The target is a bacterial metal resistance protein, or possibly one domain of it. Its site is a mostly helical surface, rich in charged side chains, that includes a short loop. The binder is an antibody Fv, numbered sequentially along each chain. All structures and binding effects here are computed, not measured, and may be mistaken.

Target: MTKQHIHESHAPIVKRLKRAEGHLRCVVERFDDGRSCLELAQQVNATEKAITKAKRTLVHDYVDTCLDVAVNGDSSKPTKNVPADFKAIARYL

Starting design: VH: QVQLVQSGAEVKKPGASVKVSCKAFGYTFTDAFIHWVRQAPGQGLEWVGWINAKIGKTRYAQKFQGRVTMTRDTSISTAYMELSRLRSDDTAVYYCAREEMYISIGLDSWGQGTMVTVSS VL: DIQMTQSPSSVSASVGDRVTIACQASQYIYDALNWYQQRPGKAPQLLIYKATTLQSGVPSRFSGSGSGTDFTLTINSLQPEDFATYYCQQDLRSPYTFGGGTKLEIK

Computed backbone of the complex, before any changes:
Amino acid sequence: MTKQHIHESHAPIVKRLKRAEGHLRCVVERFDDGRSCLELAQQVNATEKAITKAKRTLVHDYVDTCLDVAVNGDSSKPTKNVPADFKAIARYL
Amino acid sequence: QVQLVQSGAEVKKPGASVKVSCKAFGYTFTDAFIHWVRQAPGQGLEWVGWINAKIGKTRYAQKFQGRVTMTRDTSISTAYMELSRLRSDDTAVYYCAREEMYISIGLDSWGQGTMVTVSS
Amino acid sequence: DIQMTQSPSSVSASVGDRVTIACQASQYIYDALNWYQQRPGKAPQLLIYKATTLQSGVPSRFSGSGSGTDFTLTINSLQPEDFATYYCQQDLRSPYTFGGGTKLEIK
Repeated sequence: MTKQHIHESHAPIVKRLKRAEGHLRCVVERFDDGRSCLELAQQVNATEKAITKAKRTLVHDYVDTCLDVAVNGDSSKPTKNVPADFKAIARYL
Repeated sequence: QVQLVQSGAEVKKPGASVKVSCKAFGYTFTDAFIHWVRQAPGQGLEWVGWINAKIGKTRYAQKFQGRVTMTRDTSISTAYMELSRLRSDDTAVYYCAREEMYISIGLDSWGQGTMVTVSS
Repeated sequence: DIQMTQSPSSVSASVGDRVTIACQASQYIYDALNWYQQRPGKAPQLLIYKATTLQSGVPSRFSGSGSGTDFTLTINSLQPEDFATYYCQQDLRSPYTFGGGTKLEIK
């Protein structure tokens, strides 16, 4: 998988991660505000879900690229070792 | 029945201060935040700040930072907003409103409003 | 600060109509969106919190939808008592900003 192909998918992922970063800052402030434990738990959980979704998008995009290279051959200057690249990323599924 | 009762209308000159009270009934005063929201004549709602009634922590909108002080007296279930160095554009109805901690996230109960008029 | 933009600024409708009011946040606010009704000369009243949850005592003809940055308040089968100004508010982070309001007039 080339860096250029990965970069095509990265802008939306980075935007999602920046959103989660901002939300996490807000959650930390809510502890200092004396918010209820239930509200704090809900907000922490929402932040975790946002980060998890970003990770899943990254991993799924990479997997899709690996499958395209394996099926279609050398259509986009693939990596040297598609099976190893797939195994390396699969742990994050 | 949740109820917030505010102090009466005030007429002030520029440079003065005003202190508006908001007395709470029908719930445990310390289980909520008290927000202050103002509305200039013919205009929309503008958030001023809140106070955590239990611990006294406050947050203010930046445009009021340094001019507003929110306090509360838990023994009489009353919140206060004091706005200093008044100017004509501070003329508005000032509302207190409750954010209940455990049941609702929004401003689920509002005071009747206090008209503050600043005239030269 | 998170800016809240409401549209339209005013709308005229007849009793029985379906009316929609839009609210857009300048930043992602998840479901941290409240709707208020303010009748002339009265304090605002909470209608909807967490974008979609009706406050106790609010008629079922009111509904909220949306998440993230785009939110909608819908009034089905408009009634005469629904003549009011409607405000959205975000409560994700301080300052807890309101939209500019939408005045609903009955023709």

Binder residues are labelled heavy or light, and unlabelled ones belong to the target. At the start, the heavy chain covers the stretch from D32 to S36, while the light chain lies along R19, H23, C26 and R30. Each mutant is made from the best design so far, the incumbent, and compared with it.

Heavy F33W + heavy E99Q + light Y30E is computed to be strongly unfavorable. In the incumbent, heavy F33 rests against R35, heavy E99 forms a salt bridge with it, and light Y30 lies on H23. Neutralizing the arginine's partner could be costly, but the mutant has no reliable pose to inspect.

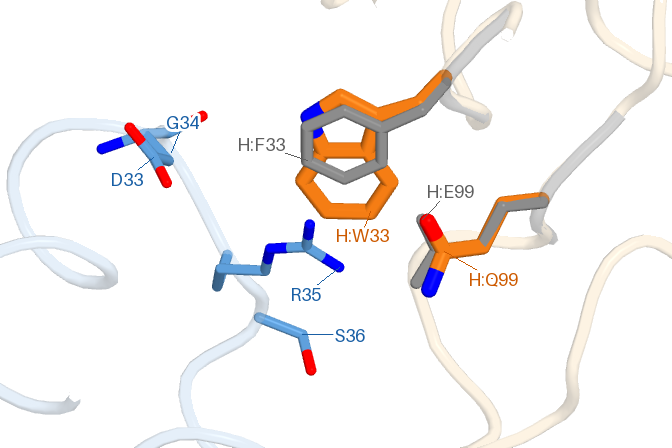
Heavy F33W + heavy E99Q overlaid on the incumbent's pose near D33 to S36, with old side chains gray, new ones orange and target residues blue. Each close-up shows one of several predicted models, with close polar atoms joined by dashes; the discussion ignores those that don't recur across predictions.

Heavy F33W + heavy K57V also comes out as strongly unfavorable in the computation. Valine cannot keep the lysine's salt bridge to D32, and tryptophan may crowd R35, though the binder's placement is too uncertain to say.

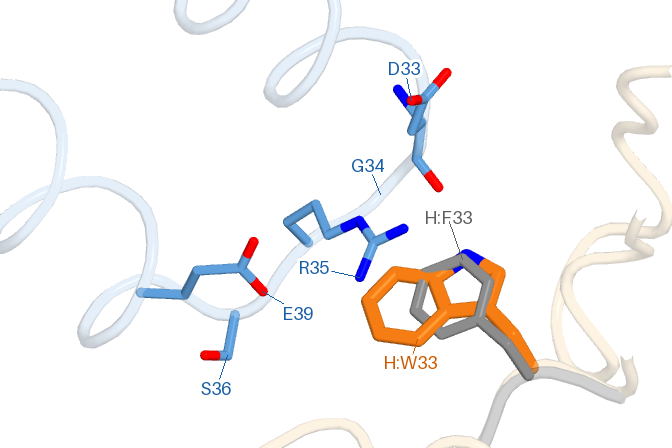
Heavy F33W overlaid on the incumbent's pose, near D33, R35 and E39.

Heavy F33S + heavy Y102H + light Y30F is computed to be neutral, so the incumbent stays. The serine lets go of R35, the histidine makes a backbone hydrogen bond to S36, and the phenylalanine touches R19 as well as H23. Heavy R59 adds a salt bridge to D32, so gains may be offsetting a loss.

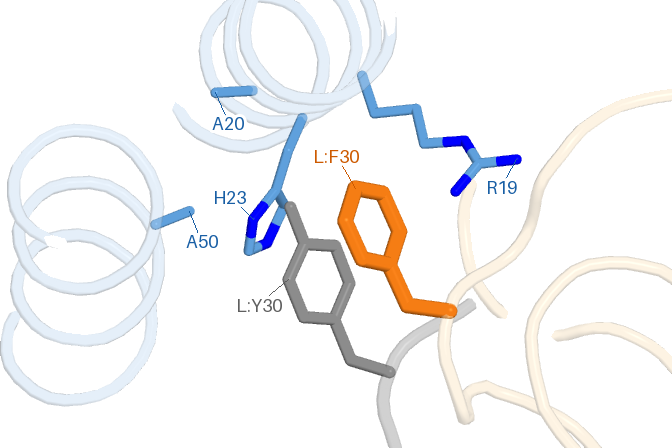
Light Y30F with R19, A20, H23 and A50.

For light Y28F + light R93E + light Y96L, the computed effect is unfavorable. The original residues meet R19, C26 and R35, respectively. No dependable pose emerges, but leucine lacks the hydroxyl that lets light Y96 hydrogen-bond to R35.

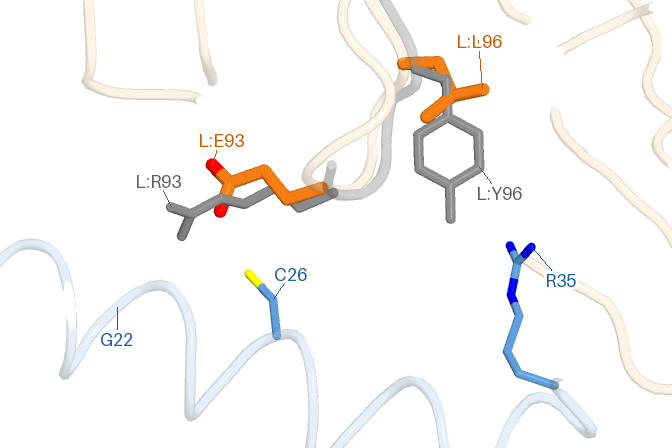
Light R93E + light Y96L with G22, C26 and R35.

Heavy F33Q + heavy I55N is computed to be very unfavorable. Polar amides replace the ring on R35 and an isoleucine that grazes D32 to G34, and the pose becomes uncertain. The earlier serine mutant tolerates losing that ring, so its absence alone is a poor explanation.

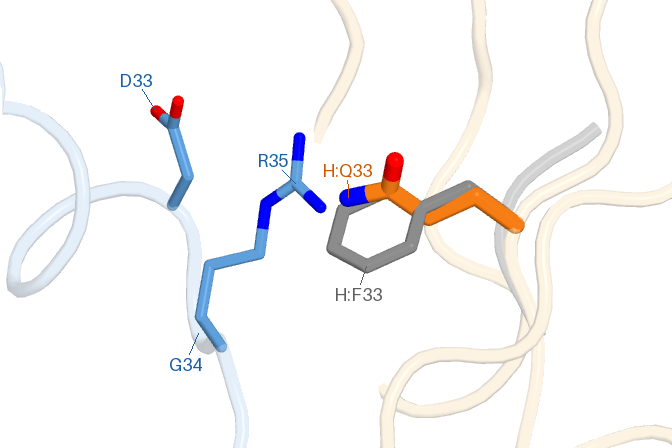
Heavy F33Q with D33, G34 and R35.

With heavy K57H + light R93L, the prediction is strongly unfavorable. The lysine pairs with D32 and the arginine leans on C26, but their replacements cannot be placed reliably. Histidine, shorter and mostly uncharged, is probably a weak partner for aspartate.

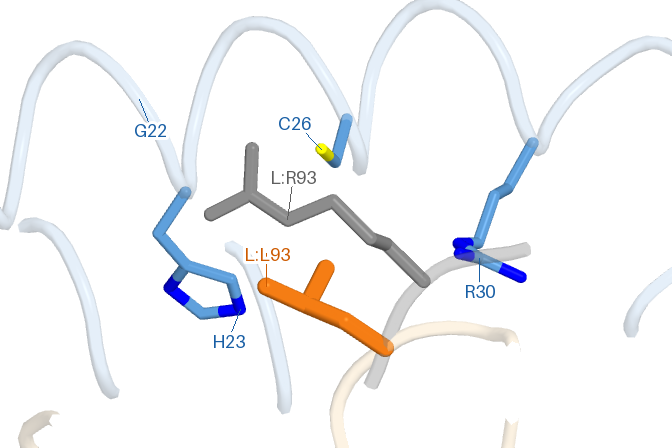
Light R93L with G22, H23, C26 and R30.

Heavy N52L + heavy I55L is computed to be highly unfavorable. Heavy N52 hydrogen-bonds to the backbone of D33, which a leucine side chain cannot do. That is a plausible cause, though there is no trustworthy pose to confirm it.

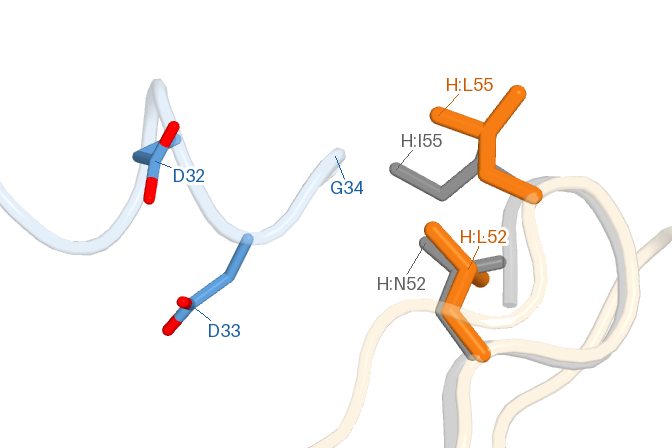
Heavy N52L + heavy I55L overlaid on the incumbent's pose, beside D32, D33 and G34.

Heavy I55Y + light K50L is likewise computed to be strongly unfavorable. Heavy I55 only brushes the target, light K50 has no lasting contact, and the mutant's pose is unresolved. The contacts do not explain this result.

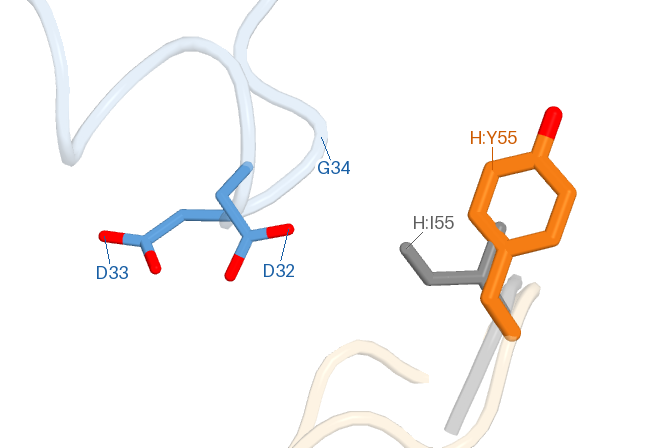
Heavy I55Y overlaid on the incumbent's pose, beside D32, D33 and G34.

Light Y30W + light D91N is computed to be favorable and becomes the incumbent. Tryptophan keeps the tyrosine's contact with H23 and extends to R19, while asparagine preserves the backbone hydrogen bond to R30. The broader ring may cover the helix better, but phenylalanine reaches the same residues in the neutral mutant, and removing the aspartate's charge could also matter.

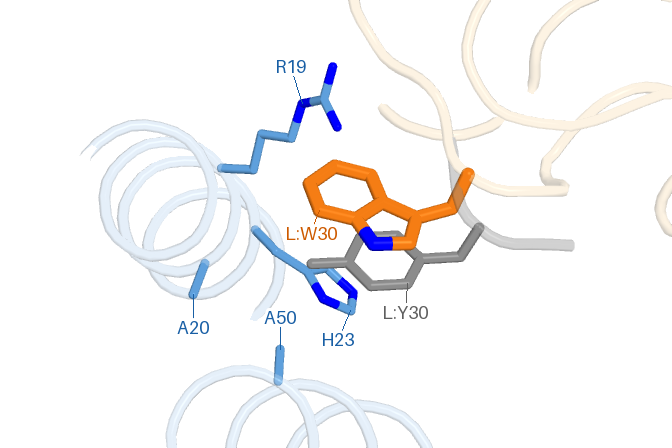
Light Y30W with R19, A20, H23 and A50.

The computed effect of heavy F33K + heavy I55F + light L92R is strongly unfavorable. Lysine replaces the ring beside R35, and arginine replaces a leucine that touches C26 and bonds through its backbone to R30. Repulsion from those target arginines is possible, though no clear pose results.

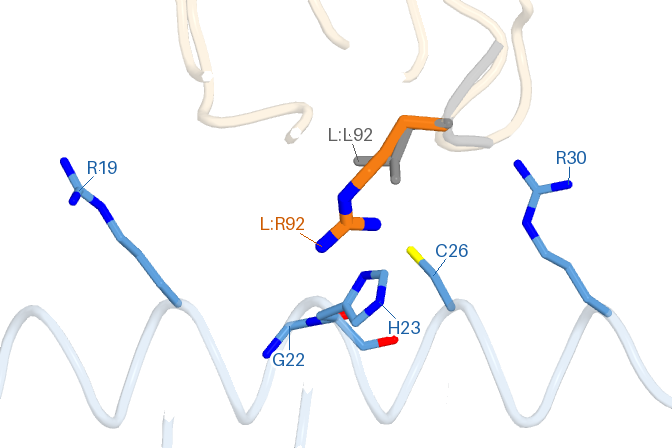
Light L92R with R19, H23, C26 and R30.

Light A32Y + light L92F is computed to be favorable, and both substitutions carry forward. Where alanine had no stable contact, tyrosine hydrogen-bonds to H23 and Q43 and nestles against them, C26 and R30. Phenylalanine spreads over G22, H23 and C26, although the backbone bond to R30 is lost. Light W30 gains a hydrogen bond to the R19 backbone, and heavy F33 and heavy K57 add packing on D33 and D32, respectively. The new rings appear to fill unused space.

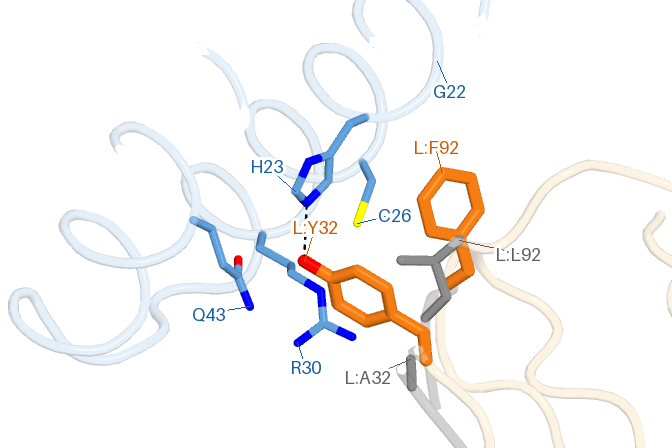
Light A32Y + light L92F with G22, H23, C26, R30 and Q43.

Light Y32S + light R93S is predicted to be unfavorable. Light S32 loses the tyrosine's whole network, and light S93 only skims C26. Light W30 also loses its bond to R19. This fits the idea that light position 32 needs reach, which neither alanine nor serine has.

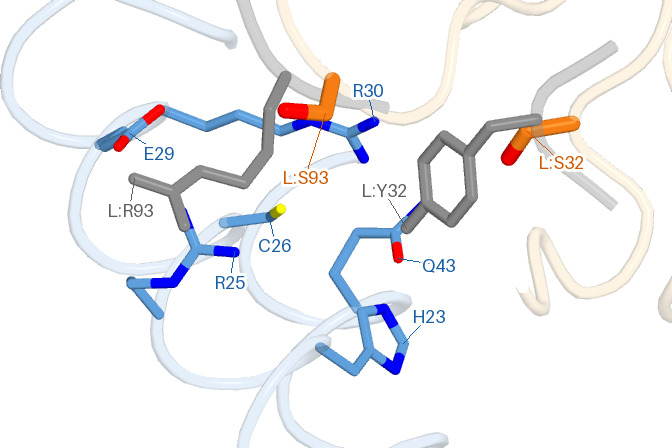
Light Y32S + light R93S with H23, R25, C26, R30 and Q43.

Heavy G106P + light R93N + light P95S is computed to be favorable, giving a new incumbent. Asparagine only grazes C26 and R30, but it removes a positive charge near R25. The other two positions make no steady contact before or after, so moving prolines may act through loop shape. Light W30 now reaches A46, light F92 bonds through its backbone to R30, and light S94 hydrogen-bonds to D33, while some packing on C26, D32 and D33 is lost.

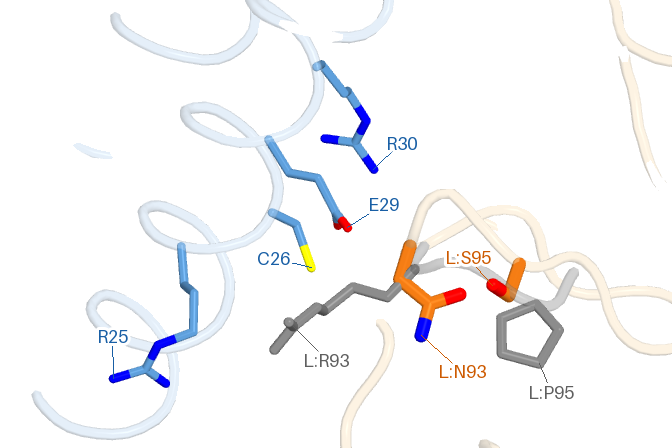
Light R93N + light P95S with R25, C26, E29 and R30.

For heavy W50P + light F92N, the computed result is unfavorable. Proline gives up the tryptophan's contact with D33. Asparagine retains the backbone bond to R30 but not the packing on H23 and C26. New contacts between light S94 and E29 apparently cannot make up for the missing rings.

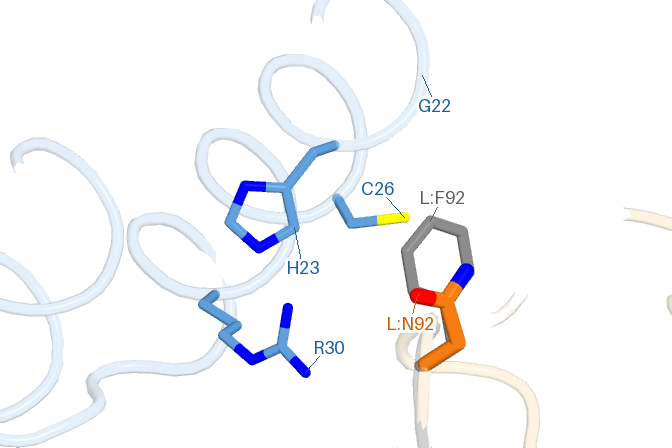
Light F92N with G22, H23, C26 and R30.

Heavy Y102S + light W30V + light N93H is computed to be strongly unfavorable. Tryptophan spans R19, H23, A46 and A50, whereas valine reaches only H23. The serine leaves S36 and barely meets E39, and the histidine stays peripheral. Shrinking the two aromatic side chains is the likeliest cost.

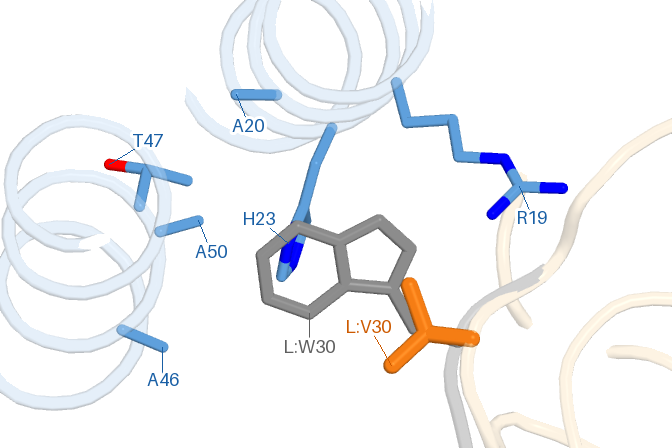
Light W30V with R19, H23, A46 and A50.

Heavy N52R + light Y28L is very unfavorable in the computation. Arginine settles against G34 and loses the hydrogen bond to the D33 backbone. Leucine still touches R19, but light W30 loses its hold there and heavy Y102 leaves S36. As with heavy N52L, the result suggests that a short polar side chain suits this spot.

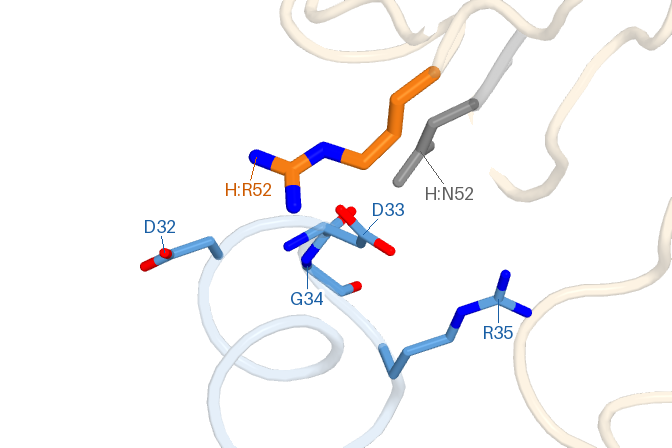
Heavy N52R with D32, D33, G34 and R35.

Heavy S104R + light Y32Q is computed to be unfavorable. Arginine trades the serine's hydrogen bond to E39 for a salt bridge, but brings its charge close to R30 and R35. Glutamine merely brushes R30, abandoning H23 and Q43. Repulsion, lost packing or both may outweigh the new ion pair.

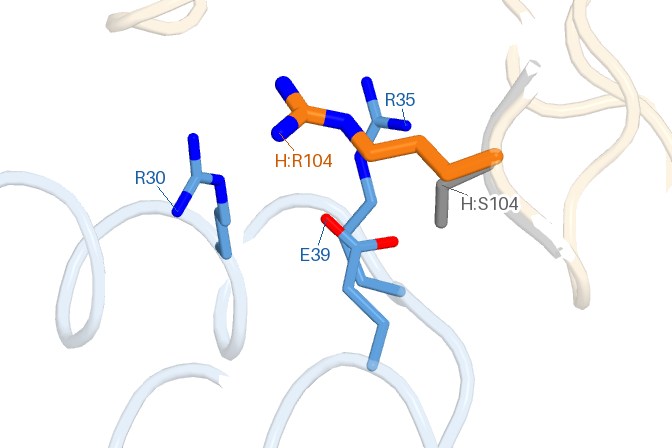
Heavy S104R with R30, R35 and E39.

The best design overall carries heavy G106P + light Y30W + light A32Y + light D91N + light L92F + light R93N + light P95S. It is computed to be far more favorable than the start, with moderate confidence in the modelled interface.

Final design: VH: QVQLVQSGAEVKKPGASVKVSCKAFGYTFTDAFIHWVRQAPGQGLEWVGWINAKIGKTRYAQKFQGRVTMTRDTSISTAYMELSRLRSDDTAVYYCAREEMYISIPLDSWGQGTMVTVSS VL: DIQMTQSPSSVSASVGDRVTIACQASQYIWDYLNWYQQRPGKAPQLLIYKATTLQSGVPSRFSGSGSGTDFTLTINSLQPEDFATYYCQQNFNSSYTFGGGTKLEIK

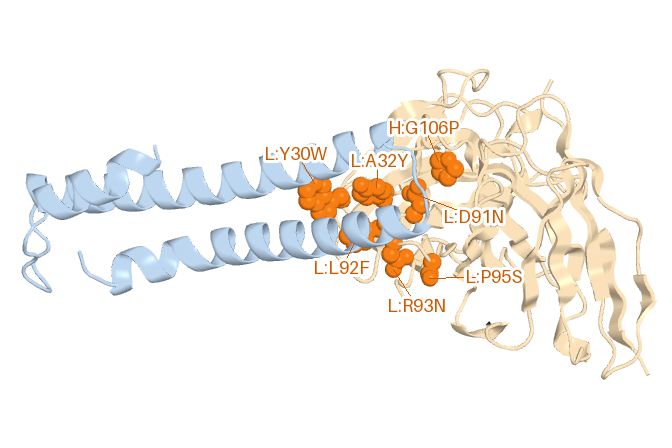
The final complex, with the target pale blue, the binder pale orange and side chains that differ from the start as orange spheres.

On the helical face, the predictions favor large aromatic side chains: light W30 spanning R19 to A50, light Y32 hydrogen-bonding to H23 and lying against R30 and Q43, and light F92 covering H23 and C26. Around the loop, they favor keeping matched polar partners. Heavy K57 and heavy R59 meet the D32 and D33 acids, heavy N52 holds the D33 backbone, heavy E99 and light Y96 engage R35, and heavy S104 bonds to E39, with the heavy W50 ring resting on D33.

The predictions argue against shrinking the central light-chain rings, removing those polar partners, or placing positive charge near R25, R30 and R35. Because every mutant combines substitutions, each of these single-position preferences remains an inference.